Scientist: The target is a DUF2513 domain-containing protein from Bacillus: MKLNHDCVRLLMLEFEEKLGLNDDICLSDIKSSKIADKFGQDETIYCVTKLIETEYLIGSIQRGGNEIWDIIVSSISFSGHEFLDNIRDDGIWKDTKAKISQLASVSLPTVSQVAAAFIKSRIGL

The starting binder is a nanobody: QVQLVESGGGSVQAGGSLRLSCAASGSLSNVYRIGWFRQAPGKEREGVAALKVSDGETYYANSVKGRFTVSLDNAKNTVYLQMNSLKPEDTALYYCAALVVNPIRTPSGLVTYYWGQGTQVTVSA

The predicted pose of the binder on its target:
């Protein structure tokens, strides 16, 4: 599956909103989320697994056989917050997507770097 | 902090049934998921069946779905695995496992598994 950057962004915003200091988000929460309603469960779960693998989310993927049985997300990491802060603004995100849409695929760190460049330009740096 | 003792293993002919039991020491109040893993010789340990303690949601590997049933008796702190229609491929050392979500969140330490010593199941053709 390809990584959907709009899904990734909306997931990070959702996790920022819902994760308190002692909260966890599990797989059933992910499946019933407004993100899953918009993008489908498989695409949403895939994005969460990649956010955990990149350590933007602190979480655990629990498998049985070849299947995901559960996911536990406990927090957004420091690097995850940096990523989210770069991409949260709708205008910055629109500009970032327009810039990277000319390419076949871009890594999340590259997406963040492009967003950061637009932020610097907007504030005169 | 959780001690697990399995029982009920043995030898059976294909098509037969066995019921595994796993007695847990103390309260299951801090256990997130409890269930069964298995390891056949020369293979990696795999999840077989599990139950989320808070709501009773069950999970099964595709290879055992419809044949195995996991259940929990909270009063006895005992998890069971009912194994029906056993096949030679089900031959393995079966482990009870309890998953606890750690209150201190680190990249490598979100969850802890507690394991029993295992009970052998052998299914002859």
């Amino acid at each position: 599956m390809k990584l959907n950057h709009d899904c990734v962004r909306l997931l990070m915003l959702e996790f920022e909103e819902k994760l308190g200091l002692n909260d966890d988000i599990c797989l059933s929460d992910i499946k019933s989320s407004k993100i899953a309603d918009k993008f489908g469960q498989d695409e949403t779960i895939y994005c969460v697994t990649k956010l955990i693998e990149t350590e933007y989310l602190i979480g655990s993927i629990q498998r049985g056989g070849n299947e995901i049985w559960d996911i536990i997300v406990s927090s957004i990491s420091f690097s995850g917050h940096e990523f989210l802060d770069n991409i949260r603004d709708d205008g910055i995100w629109k500009d970032t997507k327009a810039k990277i849409s000319q390419l076949a695929s871009v890594s999340l760190p590259t997406v963040s770097q492009v967003a950061a460049a637009f932020i610097k330009s907007r504030i005169g740096l | 902090q959780v001690q697990l003792v399995e029982s009920g293993g043995g030898s059976v002919q294909a098509g037969g049934s066995l019921r595994l039991s796993c007695a847990a020491s103390g309260s299951l109040s801090n256990v997130y998921r409890i269930g069964w893993f298995r390891q056949a010789p020369g293979k990696e340990r795999e999840g077989v069946a599990a139950l989320k303690v808070s709501d009773g949601e069950t999970y099964y590997a595709n290879s055992v779905k419809g044949r195995f049933t996991v259940s929990l008796d909270n009063a006895k702190n005992t998890v069971y695995l009912q194994m029906n229609s056993l096949k030679p491929e089900d031959t393995a050392l079966y482990y009870c496992a309890a998953l606890v979500v750690n209150p201190i969140r680190t990249p490598s330490g979100l969850v802890t598994y507690y394991w029993g010593q295992g009970t052998q199941v052998t299914v002859s053709a």

How does it sit?

Colleague: Nothing here is measured; both the structures and the effects on binding come from a model. With each chain numbered sequentially, binder Y32 and R33 in CDR1 and K52 in CDR2 converge on target D70, while binder A50 and Y59 lie against target W69. The framework hydrogen-bonds to target G65 and E67. CDR3 covers neighbouring strand residues and reaches target D24 in a loop.

Scientist: Does the L99W+Y113T mutant show enhanced affinity over the start?

Colleague: No, predicted affinity is diminished. In CDR3, L99 rests against target Q62 and Y113 grazes it. The mutant cannot be placed reliably, so its contacts are unknown, and neither swap can be blamed alone.

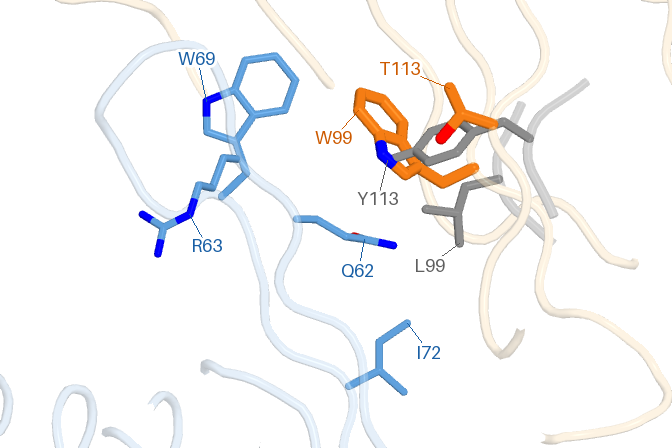
L99W+Y113T near target Q62, W69 and I72, with old side chains gray, new ones orange and target residues blue. Here and below, any dashes link polar atoms that lie close in one sampled model; only those that persist from model to model count as bonds in the text.

Scientist: Would R105Y+L110I strengthen the binder's grip?

Colleague: No, it weakens the modelled grip. In CDR3, R105 forms a salt bridge with target D24, and L110 lies on target G59, I72 and S74. No dependable binding arrangement emerges afterwards. The lost charge, the altered branching or both could be responsible.

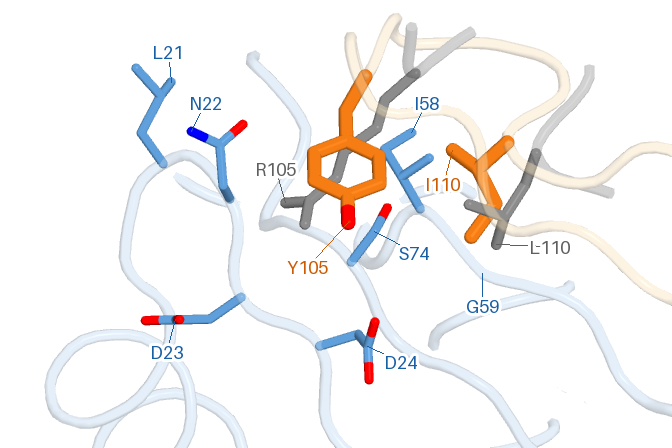
R105Y+L110I beside target D24, G59 and S74.

Scientist: Is R33K deleterious to binding?

Colleague: No, it is predicted to be neutral, and is not kept. Lysine preserves arginine's packing and salt bridge with target D70 but drops the hydrogen bond to target Q62, which suggests that bond is dispensable.

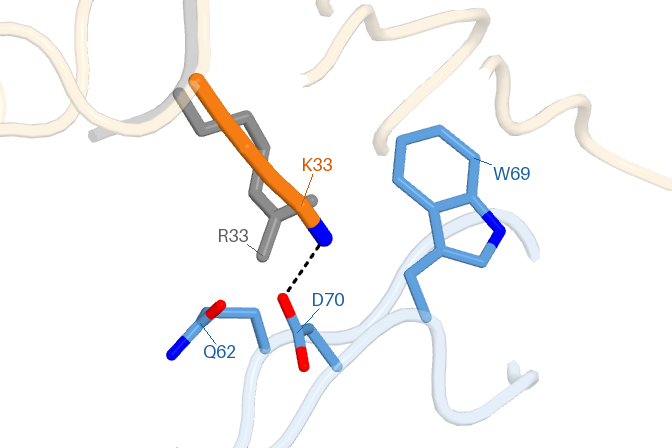
R33K with target Q62, W69 and D70.

Scientist: True or false: R105H makes this a weaker binder.

Colleague: True, it is expected to be weaker, and the model cannot settle where it sits. Histidine is shorter than arginine and mostly uncharged, so it plausibly suits the acidic loop around target D24 less well.

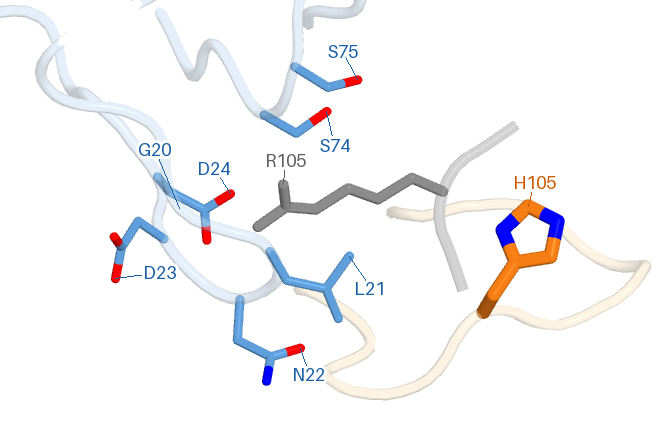
R105H, laid onto the earlier design's pose, near target D23, D24 and S74.

Scientist: Does K52V enhance affinity?

Colleague: No, computed affinity falls. The CDR2 lysine pairs with target D70, which short, nonpolar valine cannot do. Losing that salt bridge is the likely cause, though there is no trustworthy mutant structure to check.

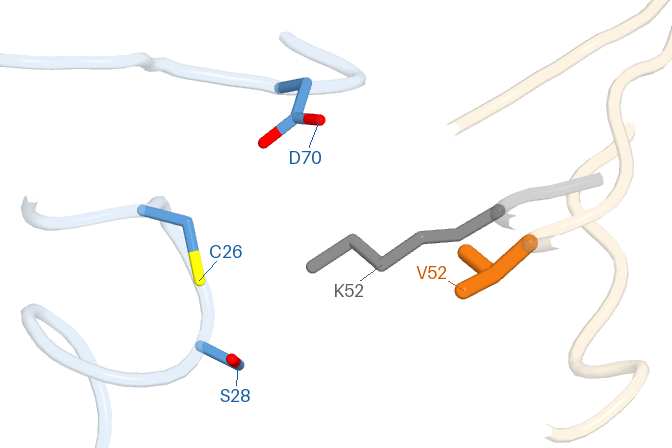
K52V with target C26, S28 and D70.

Scientist: Would Y113F tighten the grip?

Colleague: No, the predicted grip weakens, and the placement becomes uncertain. The swap removes only a hydroxyl from a residue that just brushes target Q62, so the contacts don't explain it.

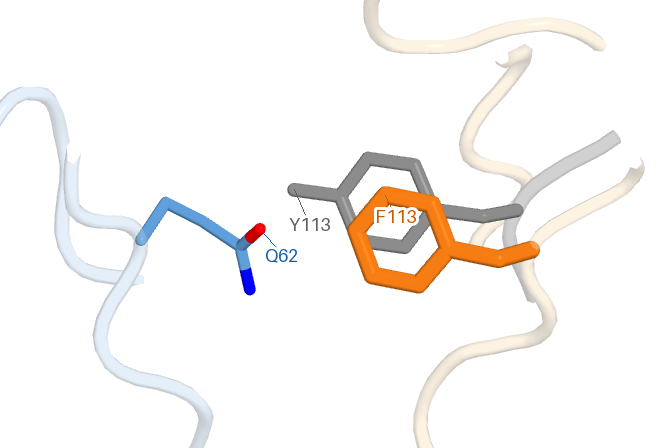
Y113F beside target Q62.

Scientist: Is L110P deleterious?

Colleague: No, it is predicted to be advantageous, and this mutant becomes the current lead. Leucine lies on target G59, I72 and S74, whereas proline settles along the strand at target I58, G59 and S60. Binder V101 also gains contact with target I72. Proline's ring restricts the backbone, so it may hold CDR3 in a shape that fits this surface.

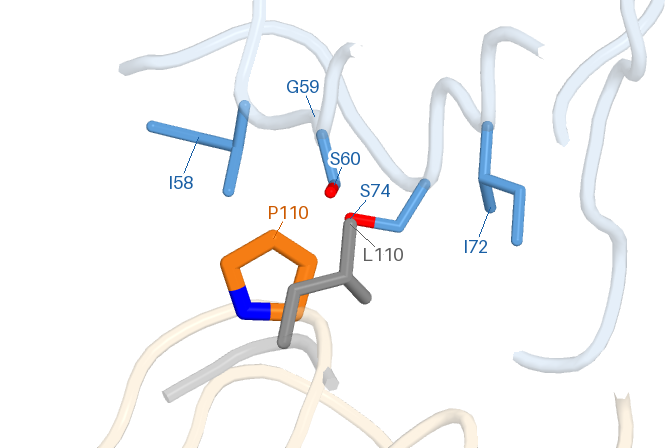
L110P with target I58, G59, S60, I72 and S74.

Scientist: True or false: Y32T makes the current lead a weaker binder.

Colleague: True, according to the prediction. The CDR1 tyrosine hydrogen-bonds to target D70 and leans on target I72, while the mutant has no convincing placement. Threonine also has a hydroxyl, but probably lacks the reach and the broad ring needed for those jobs.

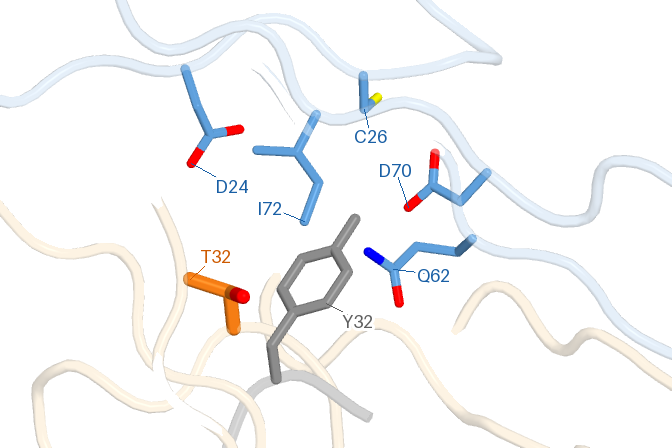
Y32T near target Q62, D70 and I72.

Scientist: Does R105K+G109S show enhanced affinity over the current lead?

Colleague: Yes, predicted affinity is enhanced, and both CDR3 swaps are carried forward. In the proline-bearing design, R105 rests against target I58. Lysine instead hydrogen-bonds to the backbone of target G20, D23 and S74 and nestles against L21, N22 and S74. Its compact charged tip plausibly fits among backbone carbonyls better than arginine's broad one. Binder G109 has no lasting contact, and serine only skims target S60. Binder P110 also picks up target I72. The lysine's contacts are striking, but this mutant cannot separate the two swaps.

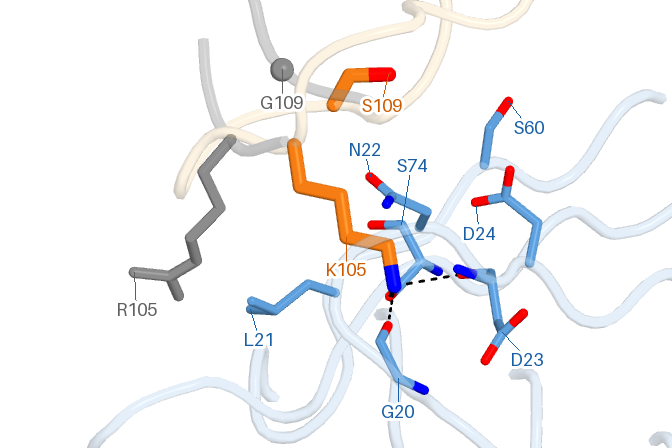
R105K+G109S with target G20, L21, N22, D23, S60 and S74.

Scientist: Would D55N strengthen the grip?

Colleague: No, modelled binding stays roughly where it is, so D55 remains. Neither residue at this CDR2 position engages the target steadily, which may be why removing the charge matters little.

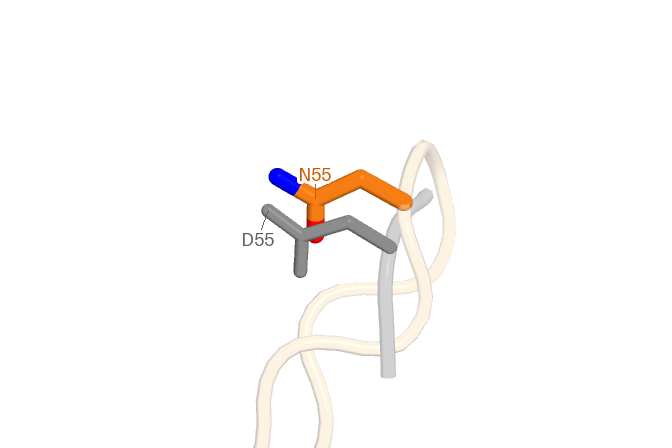
D55N, with no target residue close enough to draw.

Scientist: Is R33M deleterious to binding?

Colleague: No, it is computed to be advantageous, and joins the current lead. Arginine has a salt bridge with target D70 and a hydrogen bond to target Q62; methionine simply lies against Q62. Meanwhile binder K52 regains its salt bridge with D70, which is missing in the preceding lead. Since arginine and lysine fare alike at 33, a positive charge there may compete with K52, whereas methionine offers packing and leaves D70 available.

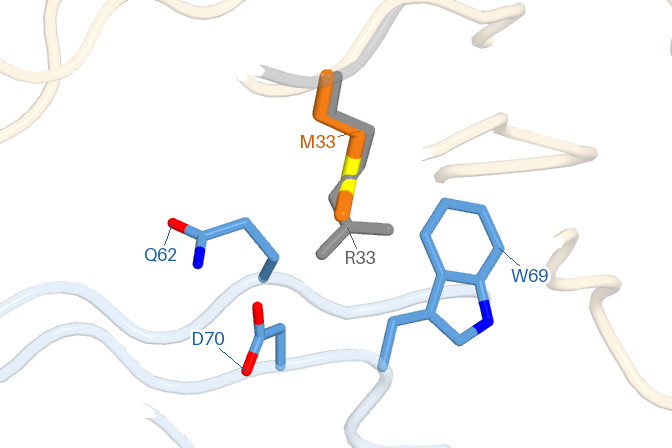
R33M beside target Q62, W69 and D70.

Scientist: True or false: the reversion S109G weakens binding.

Colleague: True, predicted binding is weaker, so serine stays. Its glancing contact with target S60 gives way to an equally faint one between glycine and target I58. Elsewhere, binder K105 loses its packing against target L21, and binder V111 loses target I72. This isolates a contribution from serine, probably an indirect one through the shape of CDR3, as glycine is more flexible.

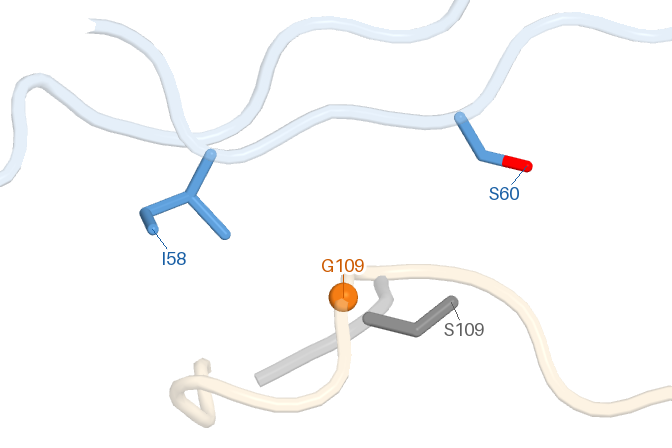
S109G with target I58 and S60.

Scientist: Does K105I show enhanced affinity over the current lead?

Colleague: No, predicted affinity is greatly diminished. Lysine's hydrogen bonds and packing at the target loop and S74 vanish, and isoleucine finds no stable contact in their place. Binder V111 also comes off target I72. A branched hydrocarbon side chain cannot donate hydrogen bonds, which likely accounts for much of the loss.

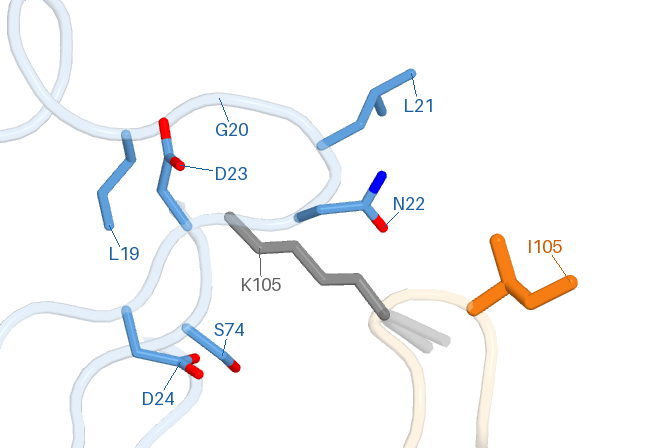
K105I near target G20, L21, N22, D23 and S74.

Scientist: Would N30S+I104V strengthen the hold on the target?

Colleague: No, binding is expected to stay about the same, and neither swap is kept. Position 30 in CDR1 and position 104 in CDR3 make no persistent target contact before or after, so trimming them seems to cost little.

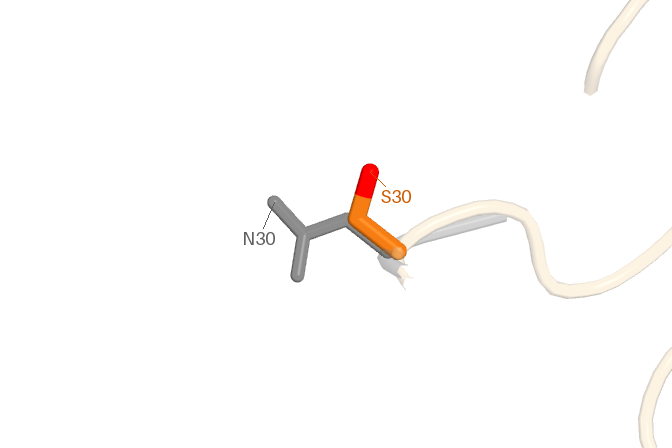
N30S, with no target residue near enough to show.

Scientist: Is N30S+P107M deleterious?

Colleague: No, it is neutral in the model, and the current lead stands. Binder position 30 still has no steady partner, and methionine at 107 in CDR3 only brushes target I58, as proline does. The longer side chain apparently finds nothing more to hold.

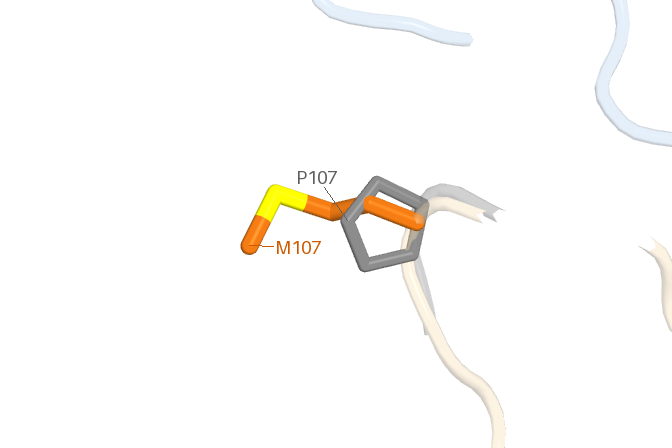
P107M, with no target residue within drawing range.

Scientist: True or false: K105A+P107I makes it a weaker binder.

Colleague: True, it is predicted to be weaker. Alanine loses the lysine's backbone hydrogen bonds and packing, and isoleucine loses the light touch on target I58. Binder P110 also leaves target I72 and S74, and binder V111 leaves I72. The result for K105I makes the missing lysine a reasonable suspect, but P107I may contribute.

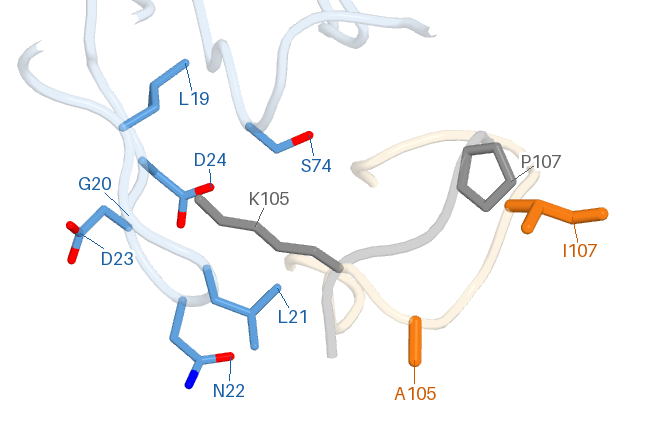
K105A+P107I near target G20, L21, N22, D23 and S74.

Scientist: Which design comes out best overall?

Colleague: The one carrying R33M+R105K+G109S+L110P. It is predicted to bind far better than the start, with moderate confidence in the modelled interface. Its sequence is: QVQLVESGGGSVQAGGSLRLSCAASGSLSNVYMIGWFRQAPGKEREGVAALKVSDGETYYANSVKGRFTVSLDNAKNTVYLQMNSLKPEDTALYYCAALVVNPIKTPSSPVTYYWGQGTQVTVSA

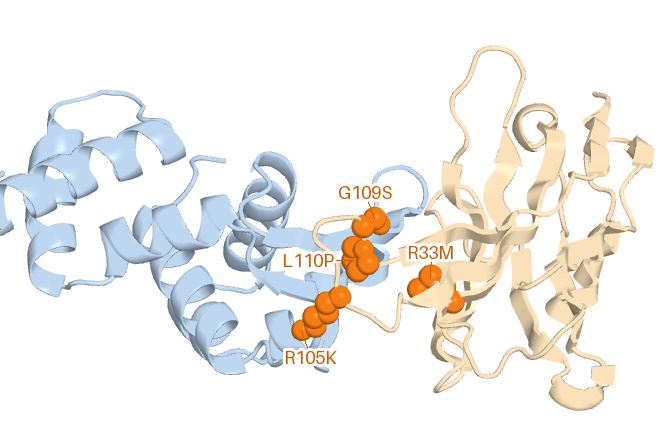
The whole final complex, with the target pale blue, the binder pale orange and side chains that differ from the start as orange spheres.

Scientist: So what does this target want from a binder?

Colleague: The predictions favor a lysine at binder position 105, donating hydrogen bonds to the backbone of target G20, D23 and S74. They favor proline at 110, lying with V111 across the target strands around S60 and I72, and serine over glycine at 109. Target D70 is best met by binder Y32 and a positive K52, with uncharged methionine at 33 against target Q62.

Binder A50 and Y59 cover target W69, and the framework adds a backbone hydrogen bond from G47 to target G65 and polar contacts from N62 and K65 to target E67, though no swap tests these.

The predictions argue against hydrophobic residues or histidine at 105, threonine at 32, valine at 52, phenylalanine at 113, and L99W+Y113T together. The swaps at 30, 55 and 104, and methionine at 107, offer no expected gain.